# Side-chain edits in a minibinder against a DUF2958 domain-containing protein

The site on this DUF2958 domain-containing protein poses a mixed chemical problem. Acidic and basic side chains, aromatic rings and exposed backbone lie close together, and a binder must compensate for the water it displaces from each polar group. Every structure and outcome described here is computed, and none is measured.

Target sequence: METFELASLLVRQGSEEWPVSFERARLFVIQQYGTFSWYIELDGMQQEALLRRFAESLDIDVSVQAVTVGGKSLSGDGFFHPNPQKRAAAVRGQGELGGYH

Starting helical minibinder: MSRRERELARRIIEAARRYSLEELKRKVREAMDEVIDELTPNQKILLDVLEEEKENKVQVVSYLKAIIKNMSESQLERVLRVMEQ

Predicted starting complex, target first:
């Protein structure tokens, strides 16, 4: 499992986009037995309305664009899973992660 | 999703929101058993993730949204029937 600390994260849905404000964001890559998966953990989110939007909406498909602390650009599609009580969220990747080597 | 499929999914999620966390997980398992042989591997993984969540009902509901997103109208109708019991 490989872990990237994120410096920035942009979440998009349709024509809408949100720069995500977080205390900590980490992107995990798991490659096992010919499978590839990735997900993002977001902690210390201050955007309560964004969390509430995804908690209330049927539509949780998003695309993301991330920049790691080391300057690597990563992008992909996934599901946004809010945790408003903990001011946290996860993005579970669906498919490939653009920019990953 | 068709307009019909979106309406069925909406009703499933509305029903899910009315249960306590424990009742919701039991109802989701019961509903998924109606379609268990038709679930993709990814849907089964999401169901496992859903059942592992012990505290956060909002996340359980969110995982359910992901599971039902790609269900057929027939699958949604069967799931809904259980969820609204």
């Amino acid at each position: 499992m490989e872990t990237f600390e994120l410096a920035s994260l942009l979440v998009r849905q349709g024509s809408e986009e949100w720069p995500v404000s977080f205390e900590r964001a980490r992107l995990f890559v798991i490659q096992q037995y010919g499978t590839f998966s990735w997900y993002i953990e977001l902690d210390g989110m201050q955007q309560e309305a964004l969390l509430r939007r995804f908690a209330e909406s049927l539509d949780i498909d998003v695309s993301v664009q991330a920049v790691t602390v080391g300057g690597k650009s990563l992008s992909g599609d996934g599901f946004f899973h809010p945790n408003p009580q903990k001011r946290a969220a996860a993005v579970r990747g669906q498919g490939e992660l653009g920019g990953y080597h | 999703m068709s307009r019909r499929e979106r309406e069925l999914a909406r009703r499933i999620i509305e029903a899910a929101r009315r249960y306590s966390l424990e009742e919701l997980k039991r109802k989701v398992r019961e509903a998924m058993d109606e379609v268990i042989d038709e679930l993709t591997p990814n849907q089964k993984i999401l169901l496992d993730v859903l059942e592992e969540e012990k505290e956060n009902k909002v996340q359980v509901v969110s995982y359910l949204k992901a599971i039902i997103k790609n269900m057929s109208e027939s699958q949604l109708e069967r799931v809904l029937r259980v969820m609204e019991q």

Each candidate is built from the baseline, the best design so far, and compared with it. Edits carry forward only where stated.

## 1. R6->A

Binder R6, in helix 1, forms a salt bridge with D59 in a target loop. As a result of R6->A, much of the predicted affinity is lost. No reliable binding geometry emerges, plausibly because alanine has neither the charge nor the reach to pair with the aspartate.

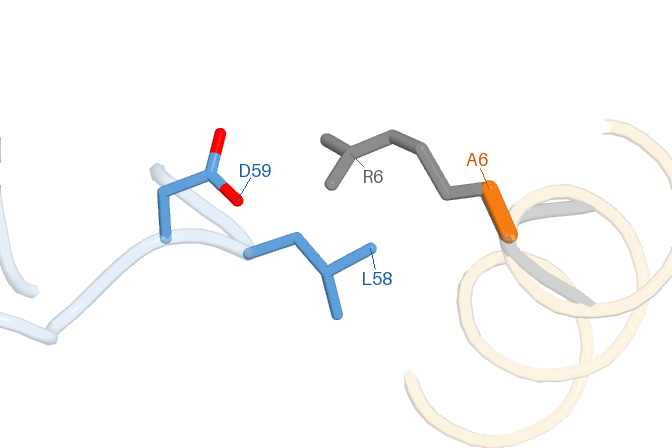
R6->A is overlaid on the baseline pose, with the old side chain gray, the new one orange, and target L58 and D59 blue. Only one of the repeated predictions is pictured each time, with dashes for its possible hydrogen bonds; some don't hold up in repeat predictions, and the text doesn't count them.

## 2. R6->K

This edit replaces the same arginine, the partner of target D59, with another cation. The variant's predicted affinity decreases, though less than with alanine. Lysine only grazes target L58 and makes no salt bridge, suggesting that arginine's length and forked tip matter along with its charge.

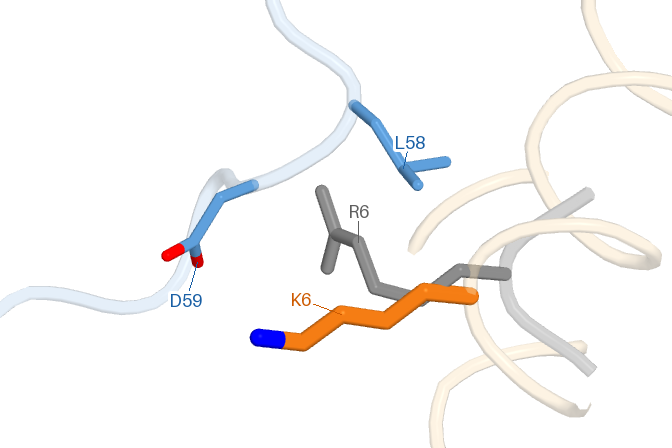
R6->K is shown beside target L58 and D59.

## 3. E55->L

Binder E55, in the loop before helix 4, forms a salt bridge with target K86. The prediction for E55->L is much weaker binding than the baseline's. The candidate cannot be placed with confidence, probably because leucine offers the lysine no countercharge.

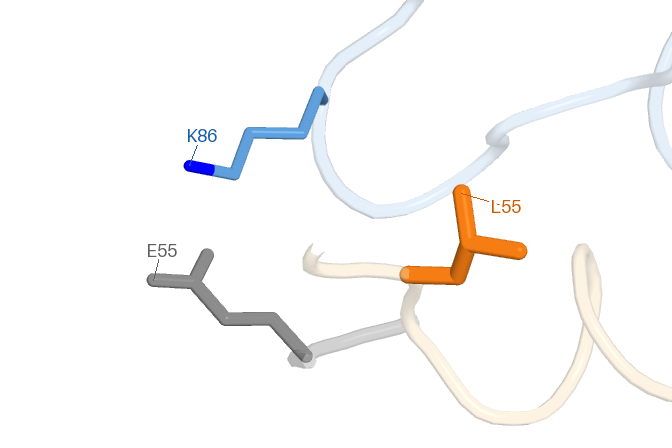
E55->L is overlaid on the baseline pose near target K86.

## 4. A66->L

Binder A66, in helix 4, rests against F79 on a target strand. If A66->L were made, binding would be expected to suffer severely. The modelled complex has no dependable arrangement. Leucine generally suits an aromatic neighbor, so the likely problem is bulk where the helix approaches closely.

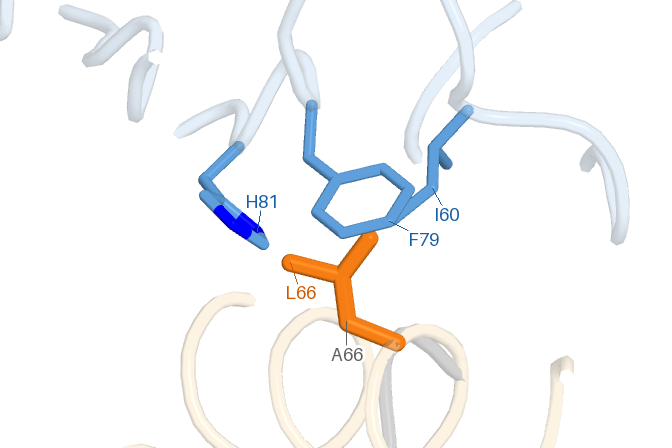
A66->L is overlaid on the baseline pose among target I60, F79 and H81.

## 5. K65->H

Binder K65, in helix 4, hydrogen-bonds to the backbone of target F54, A55 and S57 and lies against target L58 and I60. With K65->H in place, predicted engagement is far worse than the baseline's. The binder's placement becomes uncertain. Histidine, shorter and mostly neutral, presumably cannot replace an ammonium group that serves several backbone carbonyls at once.

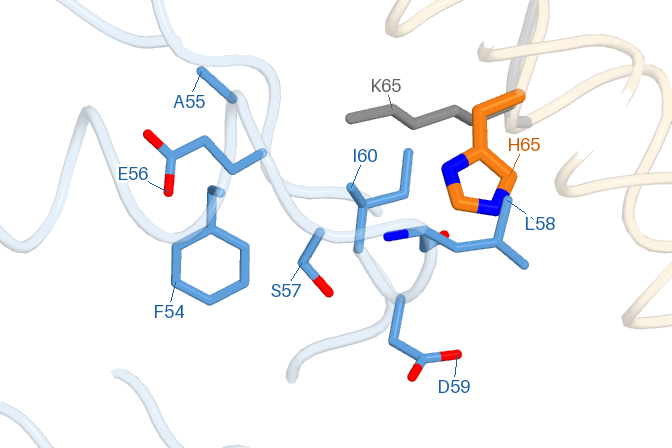
K65->H is overlaid on the baseline pose beside target residues F54 through I60.

## 6. K69->R

Binder K69, in helix 4, touches target D61 and F79 and forms a salt bridge with the aspartate. As a result of K69->R, predicted affinity is gained, and this candidate becomes the baseline. Arginine makes the same contacts, so these alone do not explain the gain. Its flat guanidinium group may fit the carboxylate and neighboring ring better.

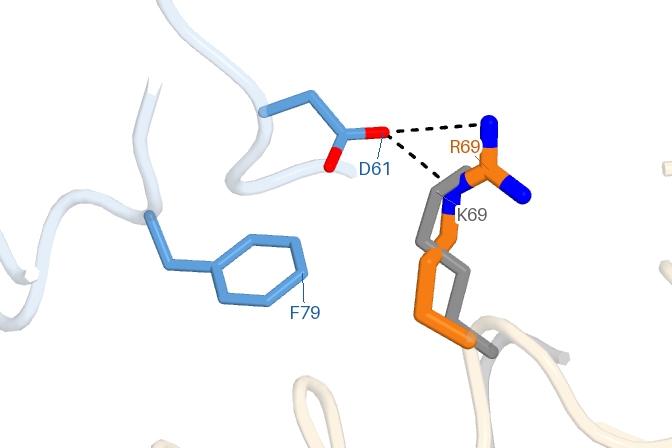
K69->R is shown with target D61 and F79.

## 7. R10->M and S62->H

Binder R10, in helix 1, brushes target L58, while binder S62, in helix 4, hydrogen-bonds to target H81. The computed affinity of the variant carrying R10->M and S62->H falls sharply. No credible complex emerges. Histidine may crowd target H81, but the effects of the two edits cannot be separated.

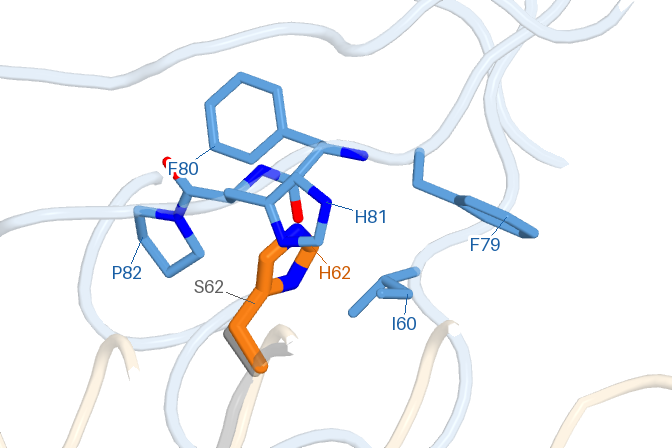
S62->H is overlaid on the baseline pose near target I60, F79, F80, H81 and P82.

## 8. R17->Y

Binder R17, in helix 1, hydrogen-bonds to the backbone of target A55 and E56 and leans against the latter. The prediction for R17->Y is greatly weakened binding relative to the baseline. Tyrosine keeps the bond to target A55 but loses target E56. Its single hydroxyl probably cannot bridge neighboring carbonyls as arginine does.

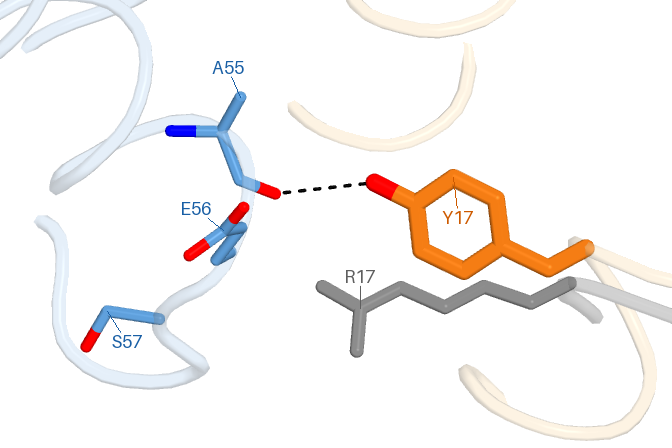
R17->Y is shown with target A55, E56 and S57.

## 9. N42->L and A66->I

In the baseline, binder N42 in helix 3 makes only marginal contact with target Q94, and binder A66 sits against target F79. If N42->L and A66->I were made, binding is predicted to be badly compromised.

The binder docks differently, with its L42 against target F28, Y39 and E41 and its I66 against target M1 and I30. These contacts belong to another arrangement and do not reinforce the original one. Crowding at position 66 would agree with candidate 4, although either edit could contribute.

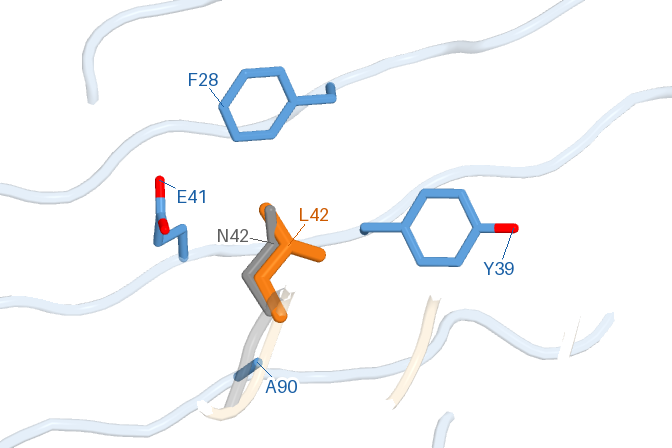
N42->L is shown with the two binders overlaid, near target F28, Y39, E41 and A90.

## 10. E5->Q and Q59->M

Binder E5, in helix 1, has no persistent target contact, and binder Q59, in helix 4, lies against target N83. With E5->Q and Q59->M in place, the target is predicted to be engaged better, and both edits join the baseline.

Binder Q5 likewise lacks a stable partner, and M59 keeps the contact with target N83. Methionine may pack more favorably, or removing a negative charge may help, but the contacts do not settle the cause.

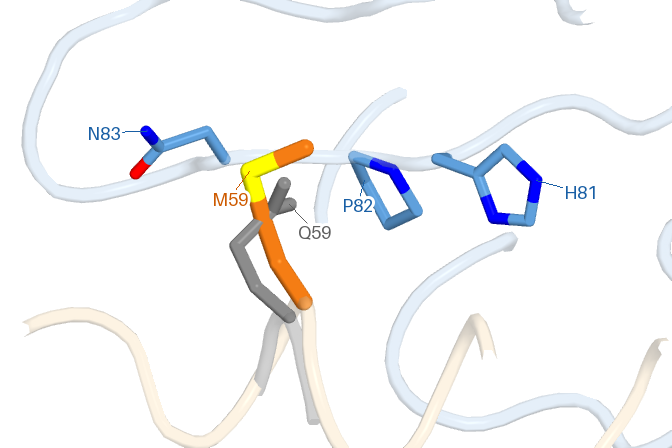
Q59->M is shown with target H81, P82 and N83.

## 11. S62->Y

Binder S62 both hydrogen-bonds to target H81 and nestles against it. As a result of S62->Y, predicted affinity drops steeply. The candidate finds no well-defined position on the target, suggesting that a phenol ring is too large for this space despite retaining a hydroxyl.

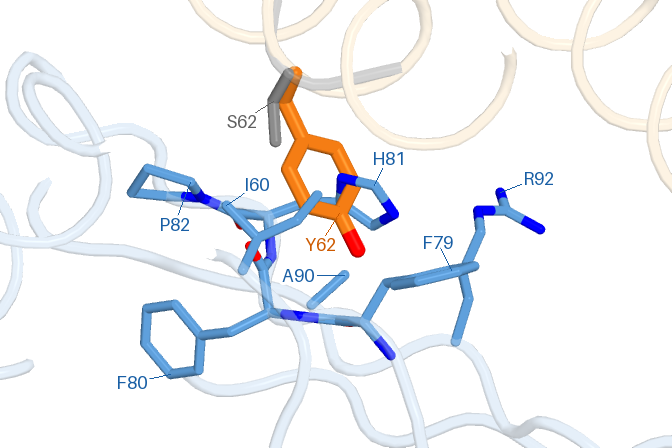
S62->Y is overlaid on the baseline pose among target I60, F79 through P82, A90 and R92.

## 12. V49->D and M59->N

Binder V49, in helix 3, contacts target R92, and binder M59 contacts target N83. The modelled affinity of the variant with V49->D and M59->N decreases greatly. Although aspartate could in principle pair with the arginine, no trustworthy complex results. Both edits make nonpolar contact residues polar and may raise the cost of shedding water, but neither is tested alone.

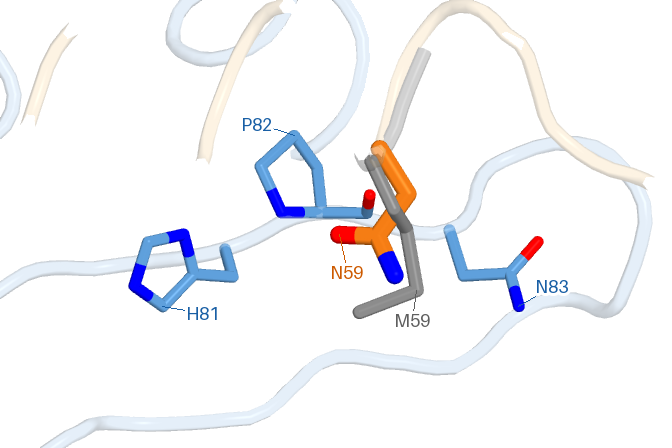
M59->N is shown with target H81, P82 and N83.

## 13. A9->Y

Binder A9, in helix 1, sits against target L58. For A9->Y, the predicted verdict is far weaker binding than the baseline's.

Tyrosine touches target L58 and hydrogen-bonds to its backbone, and binder R10 and I13 also gain contact with that leucine. However, binder R6 loses its salt bridge to target D59, and binder K65 loses its bond to the target F54 backbone and its contact with target L58. The ring appears to gain local packing at the expense of more valuable interactions.

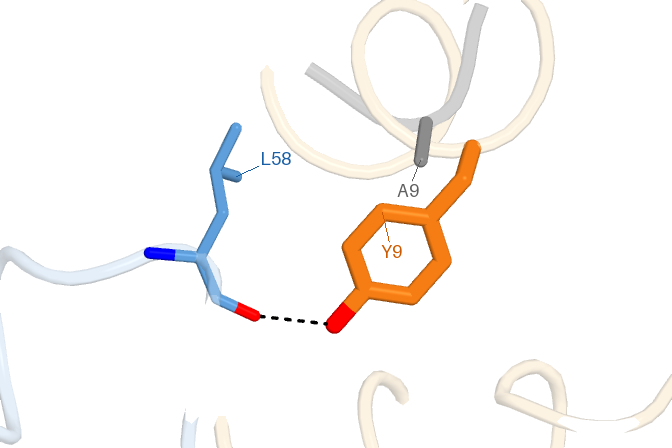
A9->Y is shown beside target L58.

## 14. K54->A and Y63->G

Binder K54, in a loop, has no lasting target contact, while binder Y63, in helix 4, lies against target H81. If K54->A and Y63->G were made, binding would be expected to stay about the same. The baseline is retained.

Binder A54 remains unengaged and G63 scarcely reaches target H81. Packing also disappears between binder V49 and target R92, and between binder S62 and target H81. These contacts may contribute little, unless the two edits offset each other.

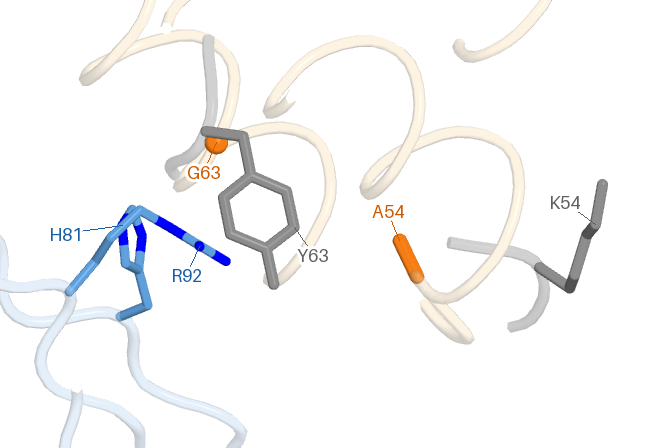
Y63->G and K54->A are shown with target H81 and R92.

## 15. S62->I

This edit puts a branched hydrocarbon in place of the binder serine that touches and hydrogen-bonds to target H81. With S62->I in place, modelled engagement is much poorer than the baseline's. No convincing docking is found. Isoleucine removes the hydroxyl, but added bulk is the feature it shares with histidine and tyrosine, making crowding the simplest inference.

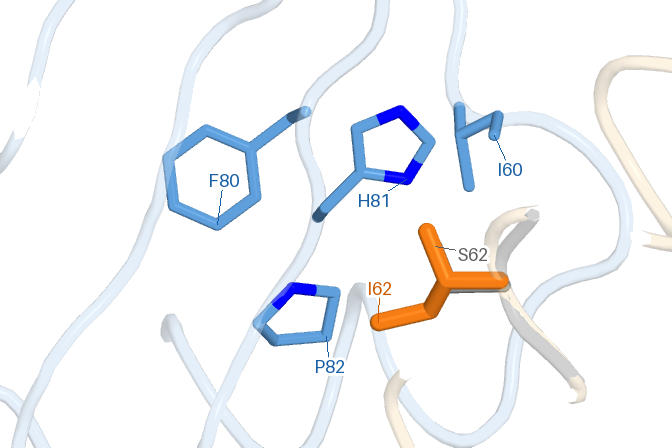
S62->I is overlaid on the baseline pose near target I60, F80, H81 and P82.

## 16. N56->D

Binder N56, in the loop before helix 4, hydrogen-bonds to target N83. As a result of N56->D, predicted affinity rises, and the edit enters the baseline.

Aspartate keeps that bond, fits against target N83 and K86, and adds a salt bridge to the lysine. Binder V58 also trades contact with target A55 for target N83. The likely benefit is a complementary charge added with almost no change in size.

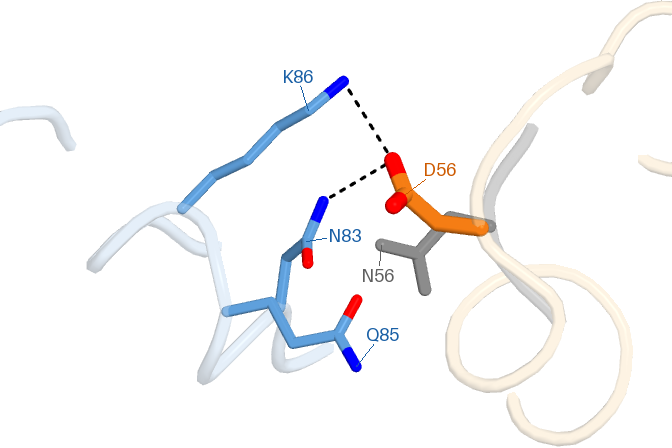
N56->D is shown with target N83, Q85 and K86.

## The resulting design and the site's preferences

Candidate 16 is the best overall and is predicted to bind far better than the starting design. It carries E5->Q, N56->D, Q59->M and K69->R.

Final sequence: MSRRQRELARRIIEAARRYSLEELKRKVREAMDEVIDELTPNQKILLDVLEEEKEDKVMVVSYLKAIIRNMSESQLERVLRVMEQ

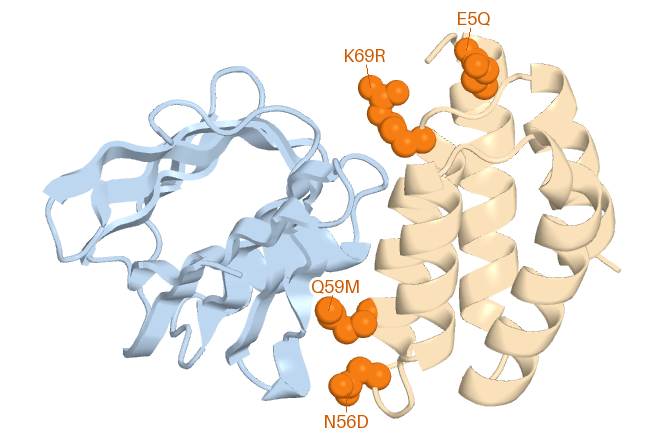
The final complex is shown with the target pale blue, the binder pale orange, and side chains that differ from the start as orange spheres.

The predictions favor long, basic side chains along the target's acidic stretch. Binder R6 and R69 pair with target D59 and D61, while binder R17 and K65 bond to nearby backbone. Identity matters as well as charge, with arginine preferred to lysine at positions 6 and 69. Opposite target K86, the preference is for acidic residues at binder positions 55 and 56.

Where the helices approach the target closely, the predictions favor small residues: alanine at binder positions 9 and 66, and serine at 62. Nonpolar residues at binder positions 49 and 59 appear suitable and the ring at 63 may be dispensable, although this evidence comes only from paired edits. The predictions argue against enlarging the small contact residues or giving up salt bridges and backbone hydrogen bonds for extra hydrophobic surface.